Nanobody substitutions against a Saprospira DUF7793 protein

The target was a DUF7793 domain-containing protein from Saprospira, possibly just one domain of it.

Target sequence: MAKEIQTEVGYLLQLGPNIAKEVYLVPEVKDIDMVKGHVQKGQEIFGAGGYCLSDIRKLKSISREVREYLKGHSTVIAAAILVNSGLSMMVGNLFIDISRPPYLARVFRKESAALKWLEEQGGILYSE

Starting nanobody: QVQLQESGGGLVQAGGSLRLSCAASGSISGIIQMGWYRQAPGKQRELVAVIFKEYTRYADSVKGRFTISRDNAKNTVYLQMDSLRPEDTAVYYCNAKDRDRGDGGYWGQGTQVTVSS

Here is the predicted structure of the unmutated complex.
Amino acid sequence: MAKEIQTEVGYLLQLGPNIAKEVYLVPEVKDIDMVKGHVQKGQEIFGAGGYCLSDIRKLKSISREVREYLKGHSTVIAAAILVNSGLSMMVGNLFIDISRPPYLARVFRKESAALKWLEEQGGILYSE
Amino acid sequence: QVQLQESGGGLVQAGGSLRLSCAASGSISGIIQMGWYRQAPGKQRELVAVIFKEYTRYADSVKGRFTISRDNAKNTVYLQMDSLRPEDTAVYYCNAKDRDRGDGGYWGQGTQVTVSS
């Protein structure tokens, strides 16, 4: 059963026992207070370790302070970052920097390709 | 530091069976997931099966023929390979993902499986 959890910046969705999707629906995240609840709920649902699909297609900017906060709270094994073009691609590069080296992070334009890649890295999607 | 020891590979005729074992030792408290990958000559390494808690997933090419299982008391995962085909010929690698490592985790040295027609 998929669980969609609303946050101040978007929502979280459990795609499998070790795969989370996070969706940012705001154009920018200026300070840590905007994202603390989002991060906290993600940690409660998924724990440490795992695979993440980050849908940032609507996100145009994040502050340096938010980047550092996310970097300090990231525990993923691999991340697929879903972008369109333009500003979300630039923010996608910042999300790669959030990951703890050395981890696998890759940018995708199609969700299906991102999910296939996460499965190749060891992610488990819920069946049908 | 985690060490992974594979065993059980060998030569078998098509239609036969093999059981691979991978024993994990060392600093294993951080391991959250184990699995099997394989690499045939000239091809990229591919996922065969993964086990995480009670959940499993298999590559489409092996569904219904291979079964991954785990003995937590022995810190060992198994891959039961039935109805083997020549295309299953590869080096099989055990992999263990650790919550505190952001890389591909730990890998065994590999064990050769050769399926003759």
């Amino acid at each position: 059963m998929a669980k969609e959890i609303q946050t101040e910046v978007g929502y979280l969705l459990q795609l499998g026992p070790n795969i989370a999707k996070e969706v940012y629906l705001v154009p920018e995240v200026k300070d840590i207070d905007m994202v603390k609840g989002h991060v906290q709920k993600g940690q409660e649902i998924f724990g440490a370790g795992g695979y993440c699909l980050s849908d940032i297609r609507k996100l145009k900017s994040i502050s340096r302070e938010v980047r550092e906060y996310l970097k300090g709270h990231s525990t993923v094994i691999a991340a697929a970052i879903l972008v369109n073009s333009g500003l979300s691609m630039m923010v996608g590069n910042l999300f790669i920097d959030i990951s703890r080296p050395p981890y696998l992070a890759r940018v995708f334009r199609k969700e299906s390709a991102a999910l296939k890649w996460l499965e190749e890295q060891g992610g488990i999607l819920y069946s049908e | 530091q985690v060490q992974l020891q594979e065993s059980g590979g060998g030569l078998v005729q098509a239609g036969g069976s093999l059981r691979l074992s991978c024993a994990a030792s060392g600093s294993i408290s951080g391991i959250i997931q184990m699995g099997w990958y394989r690499q045939a000559p000239g091809k990229q390494r591919e996922l065969v099966a993964v086990i995480f808690k009670e959940y499993t997933r298999y590559a489409d090419s092996v569904k219904g023929r291979f079964t991954i299982s785990r003995d937590n008391a022995k810190n060992t995962v198994y891959l039961q390979m039935d109805s083997l085909r020549p295309e299953d010929t590869a080096v099989y690698y055990c992999n263990a993902k650790d919550r505190d490592r952001g890389d591909g985790g730990y890998w065994g040295q590999g064990t050769q499986v050769t399926v003759s027609s």

The site consisted mostly of target loops, including Pro17, Asn18, Gly49, Ile77, Gly122 and Ile124, along with Tyr51 on a strand and Glu119 on a helix. All structures and binding outcomes here were computational estimates, and none was measured. Residues are numbered sequentially along each chain, not by an antibody scheme.

The starting nanobody used all three of its binding loops, CDR1, CDR2 and CDR3. Each candidate was made from the template, meaning the best design so far.

Candidate 1, Y55Q, was predicted to diminish binding sharply. In CDR2, the binder's Tyr55 had rested against target Pro17 and Ile124, but with glutamine the nanobody could not be placed reliably. A flexible amide was probably a poor replacement for a broad ring on these nonpolar side chains.

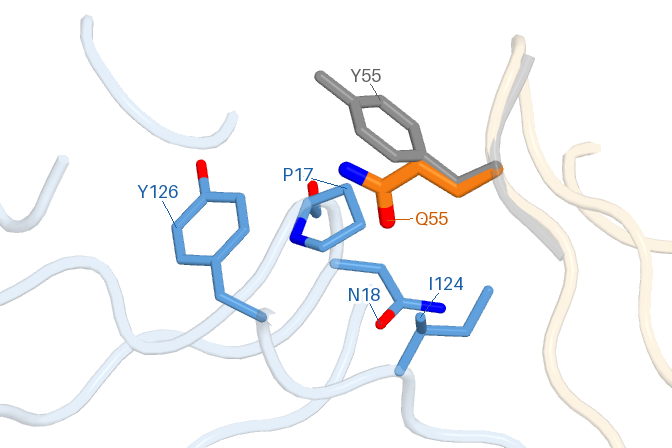
Y55Q overlaid on the template's pose near target Pro17, Asn18, Ile124 and Tyr126, with the old side chain gray, the new one orange and target residues blue. Here and below, any dashes link polar atoms that lie close in one sampled model; a bond that most other predictions lack is treated as absent in the text.

Candidate 2 combined I32L/V50L/Y55R/R99K, and predicted binding fell steeply. Binder Ile32 had contacted target Gly49, Val50 and Tyr55 had shared target Ile124, and Arg99 had only grazed the site. No dependable complex emerged. Losing the Tyr55 ring may have been enough, although the substitutions could not be separated.

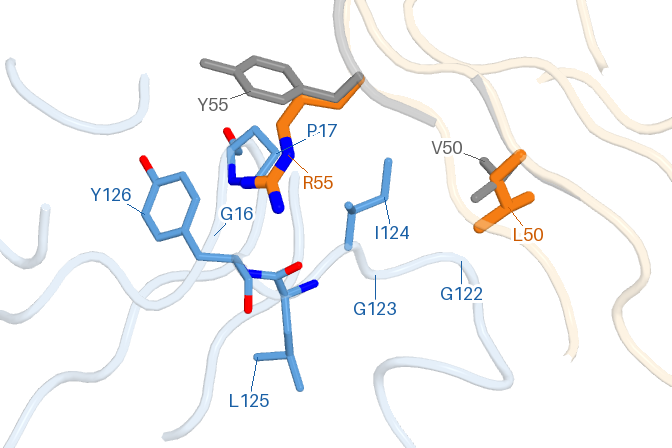
Y55R and V50L overlaid on the template's pose near target Pro17, Ile124 and Tyr126.

For candidate 3, Y55F/D103P, binding was expected to diminish greatly. Phenylalanine kept the ring but dropped its hydroxyl, while proline restricted the CDR3 backbone where Asp103 had skimmed target Ile77, Pro102 and Tyr103. The binding geometry became uncertain, and either change could have been responsible.

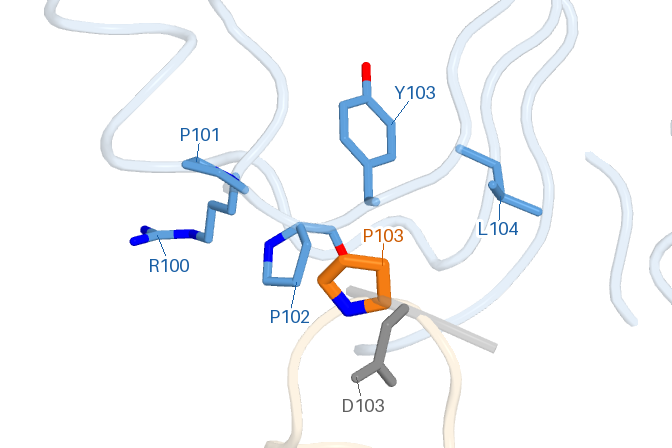
D103P overlaid on the template's pose beside target Pro102 and Tyr103.

Candidate 4, F52Y/R57P, left predicted binding about the same and was not kept. In CDR2, Tyr52 retained phenylalanine's contacts with target Pro17 and Asn18 and added Ile124. Pro57 still touched Ile124 but lacked arginine's salt bridge to target Glu119. Elsewhere, binder Tyr37 gained a hydrogen bond to the backbone of target Glu120, while binder Val50 lost its packing. Gains and losses may have cancelled.

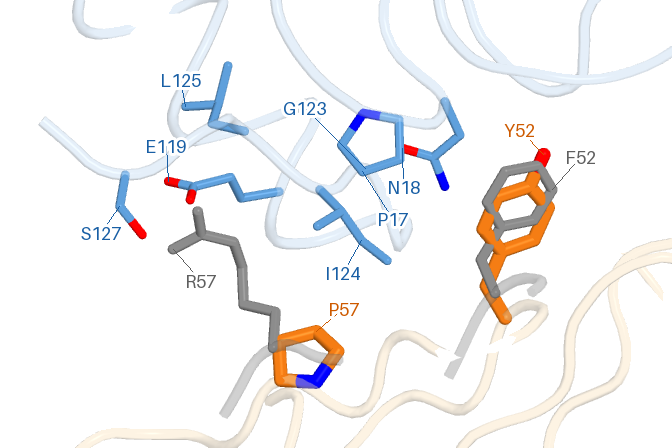
F52Y and R57P with target Pro17, Asn18, Glu119 and Ile124.

Candidate 5, R99H/G102R, was predicted to boost binding and became the template. Both CDR3 positions had previously made only glancing contact. His99 now lay against target Ala48, while binder Arg102 met target Pro102, hydrogen-bonded to the backbone of Ser74 and formed a backbone-to-backbone hydrogen bond with Tyr103. Arginine's reach and hydrogen-bond donors plausibly suited these loops, though neither substitution was tested alone.

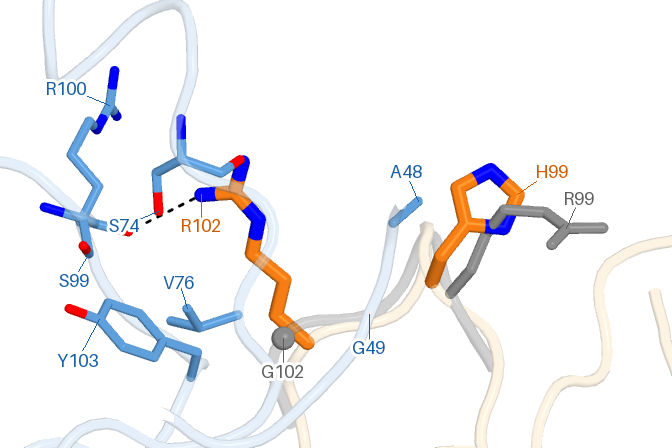
G102R and R99H with target Ala48, Ser74 and Tyr103.

With F52D/T56R, candidate 6 showed diminished binding in the prediction. Binder Asp52 traded phenylalanine's packing against target Pro17 and Asn18 for a hydrogen bond to Asn18, and binder Gln33 lost its own bond to that residue. Arg56, like threonine before it, only brushed target Ile124. Contacts gained elsewhere apparently did not compensate, perhaps because Pro17 had lost a nonpolar partner.

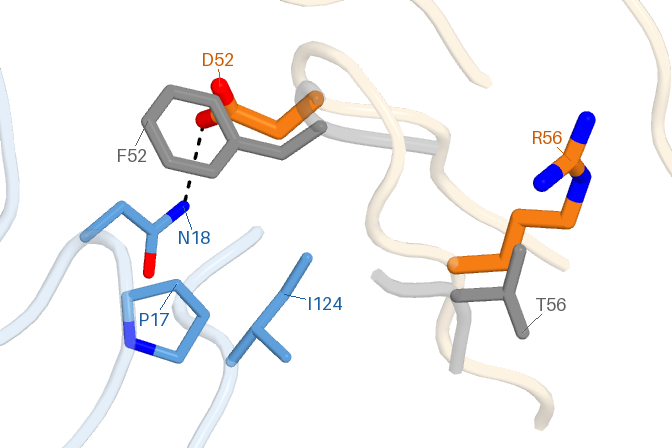
F52D and T56R with target Pro17, Asn18 and Ile124.

Candidate 7 carried D103W, which was predicted to diminish binding severely. The template's Asp103 had sat against target Pro102, and tryptophan left the nanobody without a credible placement. The indole may have been too bulky for this part of CDR3, or the loop may have depended on aspartate, which would also fit candidate 3.

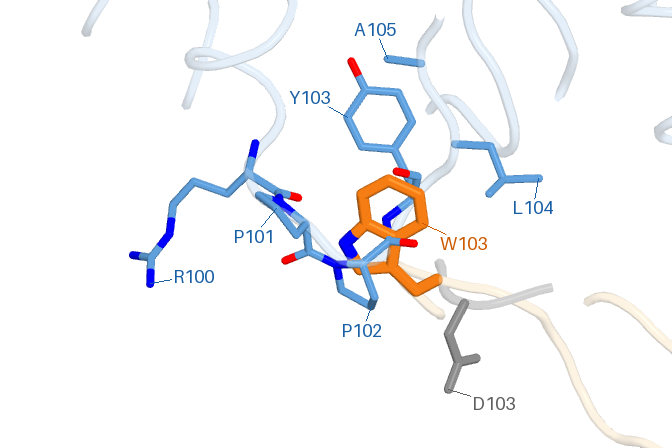
D103W overlaid on the template's pose near target Pro101, Pro102 and Tyr103.

Candidate 8, I32E/Y55Q, brought a large drop in computed binding. It put a charge where binder Ile32 had met target Gly49 and again removed the ring beside target Pro17 and Ile124. No reliable arrangement was found. Since Y55Q alone had been so damaging earlier, this said little about the glutamate.

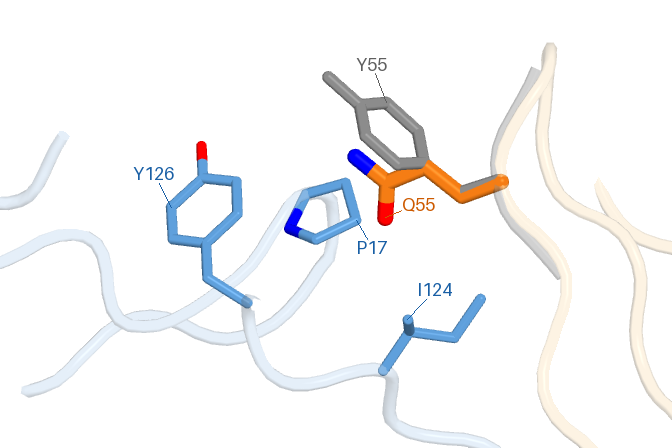
Y55Q overlaid on the template's pose near target Pro17, Ile124 and Tyr126.

In candidate 9, D98T was predicted to boost binding, and it was carried forward. Neither residue at this CDR3 position touched the target consistently. Nearby, binder Gln33 took over from Lys97 in packing against target Tyr51. Removing a charge or altering the loop's shape might have helped, but the contacts did not explain the gain.

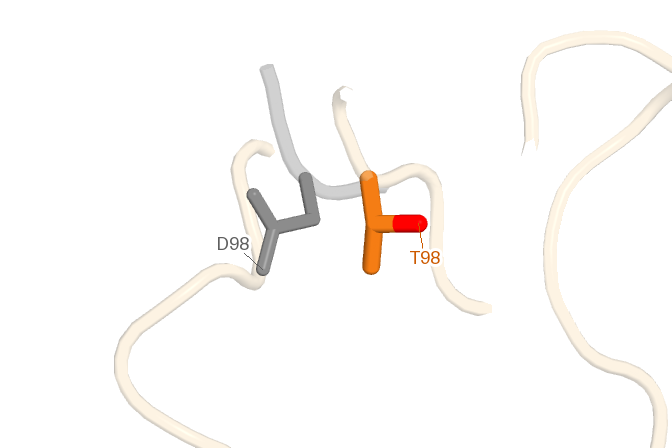
D98T, with no target residue close enough to be drawn.

Candidate 10, I32L/F52E/R57Y/G104E, was expected to diminish binding substantially. It removed the binder's Phe52 ring from target Pro17 and Asn18, along with the positive charge that had paired with target Glu119. It also reshaped binder position 32 and placed an acid where Gly104 had lightly touched target Leu104. With no trustworthy complex, no single cause could be identified.

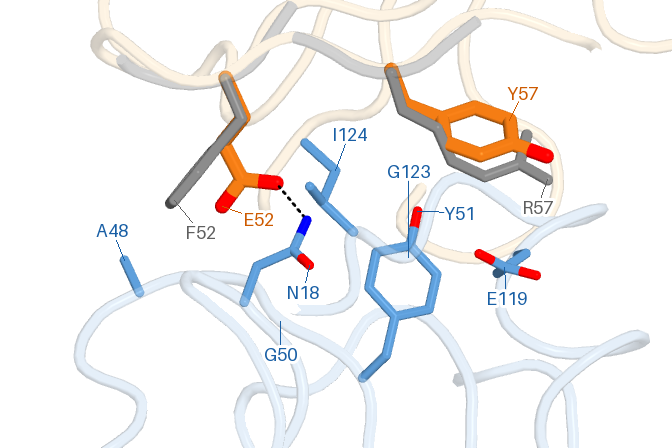
R57Y and F52E with target Asn18, Tyr51, Glu119 and Ile124.

Candidate 11 introduced I32N/Y55S, and modelled binding diminished sharply. Binder Asn32 exchanged isoleucine's contacts with target Gly49 and Ile77 for a hydrogen bond to the backbone of Ala48. The nanobody shifted, and its Gln33 stopped packing against target Tyr51. Ser55 still reached target Pro17 and Ile124, but both new residues offered less nonpolar surface, a likely cost.

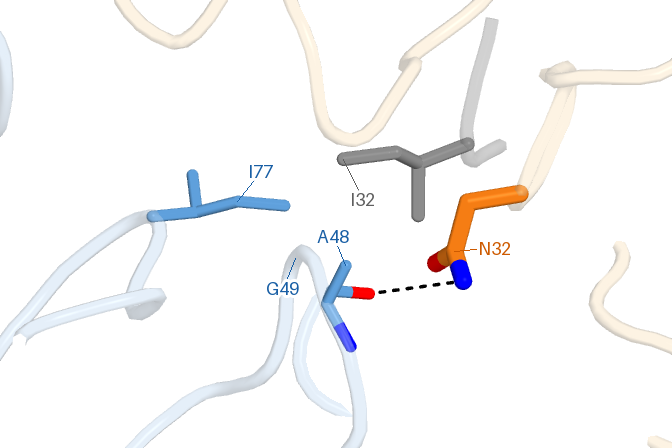
I32N with target Ala48, Gly49 and Ile77.

Y55N alone, in candidate 12, was predicted to diminish binding greatly. The template's Tyr55 had contacted target Pro17, and Asn55 touched both Pro17 and Ile124, so contact alone did not account for the loss. As with glutamine, a polar amide seemed unable to do the work of an aromatic face.

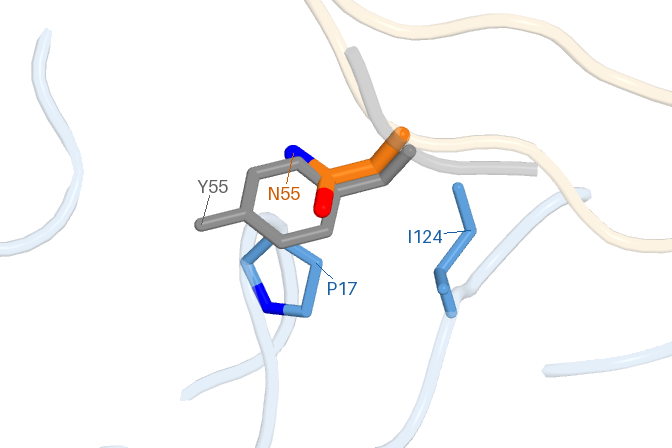
Y55N with target Pro17 and Ile124.

Candidate 13, Y55L/R57G, had far weaker predicted binding than the template. Leu55 stayed against target Pro17, but Gly57 lost the salt bridge to target Glu119 and most of the contact with Ile124. Candidate 4 had lost that bridge without a net penalty, so the missing ring or a more flexible CDR2 may also have contributed.

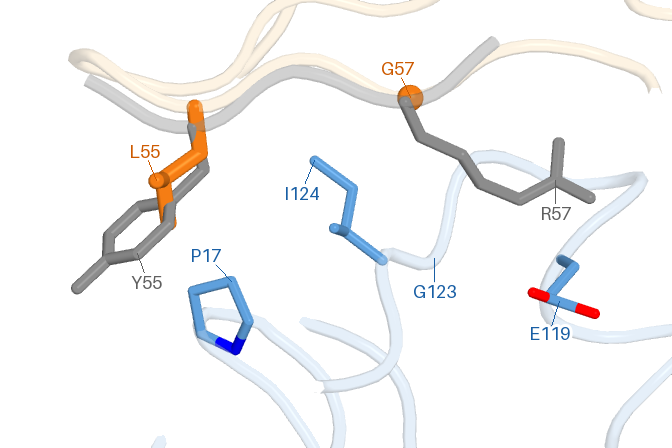
R57G and Y55L with target Pro17, Glu119 and Ile124.

Candidate 14 paired F52H/R102K and was predicted to diminish binding steeply. Binder His52 still met target Pro17 and Asn18, and binder Lys102 still met target Pro102, leaving no clear explanation in the contacts. Histidine is more polar than phenylalanine, and lysine lacks arginine's flat guanidinium group. Either difference could have mattered.

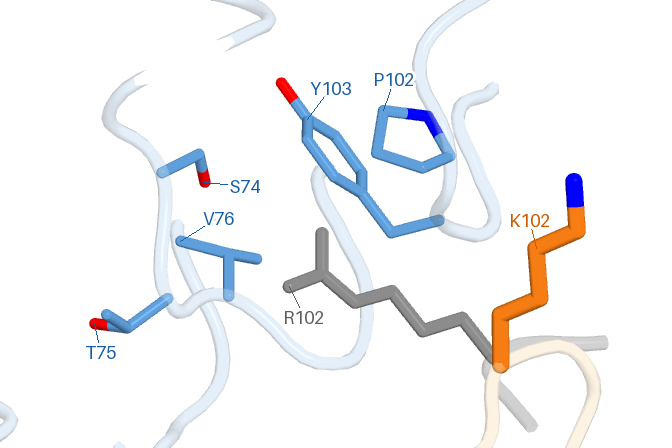
R102K with target Ser74, Val76, Pro102 and Tyr103.

Candidate 15, Y55W/H99M, boosted predicted binding and became the template. Binder Trp55 covered target Pro17 and Ile124, where tyrosine in the preceding template had engaged only Pro17. Met99 preserved histidine's contacts with target Ala48 and Thr75. A larger aromatic surface fitted the earlier pattern at position 55, although methionine's flexible, nonpolar chain may have contributed too.

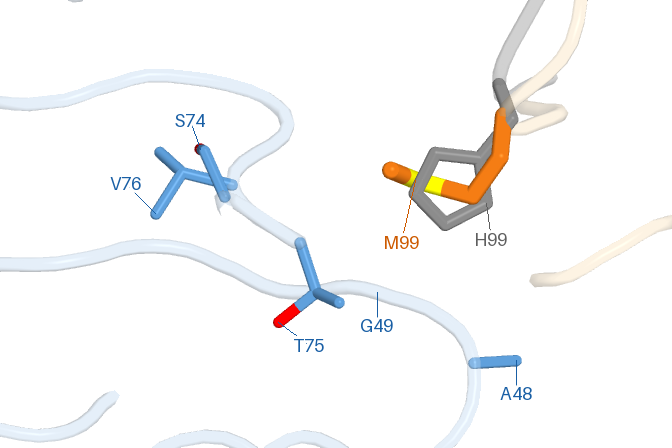
H99M with target Ala48, Gly49 and Thr75.

Candidate 16, I32V/F52Y/T56R/R57K, was predicted to boost binding and was kept. Binder Val32 lay against target Gly49, whereas isoleucine had contacted Ala48 and Ile77. Tyr52 kept a ring on target Pro17 and Asn18, Lys57 preserved the Glu119 salt bridge and Ile124 packing, and Arg56 had no lasting contact.

Elsewhere, binder Tyr37 gained a hydrogen bond to the backbone of target Glu120, and binder Arg102 reached target Ile77. Binder Gln33 settled against target Gly122 but lost its bond to Asn18. The Tyr37 bond had also accompanied F52Y in candidate 4, but no substitution could be credited individually.

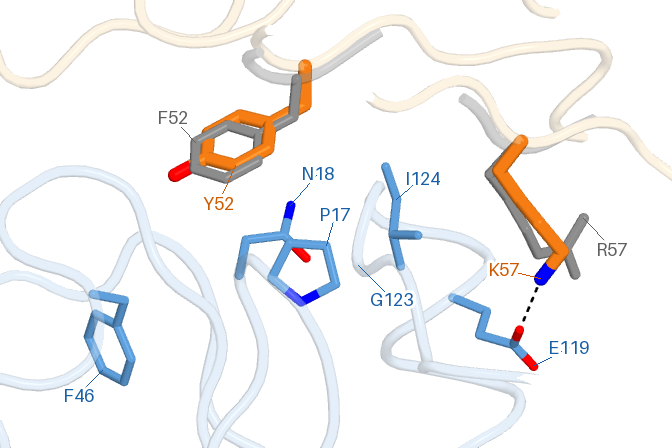
R57K and F52Y with target Pro17, Asn18, Glu119 and Ile124.

Candidate 16 was the best design overall, with a confidently modelled interface and far better predicted binding than the start. It had accumulated I32V/F52Y/Y55W/T56R/R57K/D98T/R99M/G102R.

Final nanobody: QVQLQESGGGLVQAGGSLRLSCAASGSISGIVQMGWYRQAPGKQRELVAVIYKEWRKYADSVKGRFTISRDNAKNTVYLQMDSLRPEDTAVYYCNAKTMDRRDGGYWGQGTQVTVSS

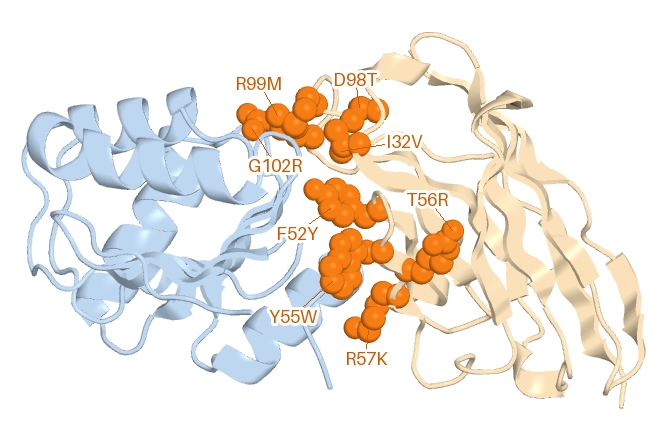
The whole final complex, with the target pale blue, the binder pale orange and side chains that differ from the start as orange spheres.

For this target, the predictions favored aromatic side chains in CDR2: phenylalanine or tyrosine at binder position 52 against target Pro17 and Asn18, and tyrosine or tryptophan at 55. In the final complex, Trp55 contacted target Pro17 and Tyr126. Beside them, the favored designs had Val50 on target Ile124 and a long, positive side chain at 57 that could touch Ile124 while pairing with Glu119.

In CDR1, they had isoleucine or valine at 32 near target Gly49, with Gln33 hydrogen-bonding to target Tyr51 and the Gly122 backbone. Framework residues Tyr37 and Leu47 engaged target Glu120 in the final design. In CDR3, the predictions favored threonine over aspartate at 98, together with Lys97 on target Ile77, methionine or histidine at 99 on target Ala48 and Thr75, and Arg102 bonding to the target backbone at Ser74 and Val76.

The clearest things to avoid, each predicted from single substitutions, were polar amides at binder position 55 and tryptophan at 103. Acids at 52, polar residues at 32, other nonaromatic residues at 55, and the pairs Y55F/D103P and F52H/R102K were also disfavored, though only on evidence from combined changes.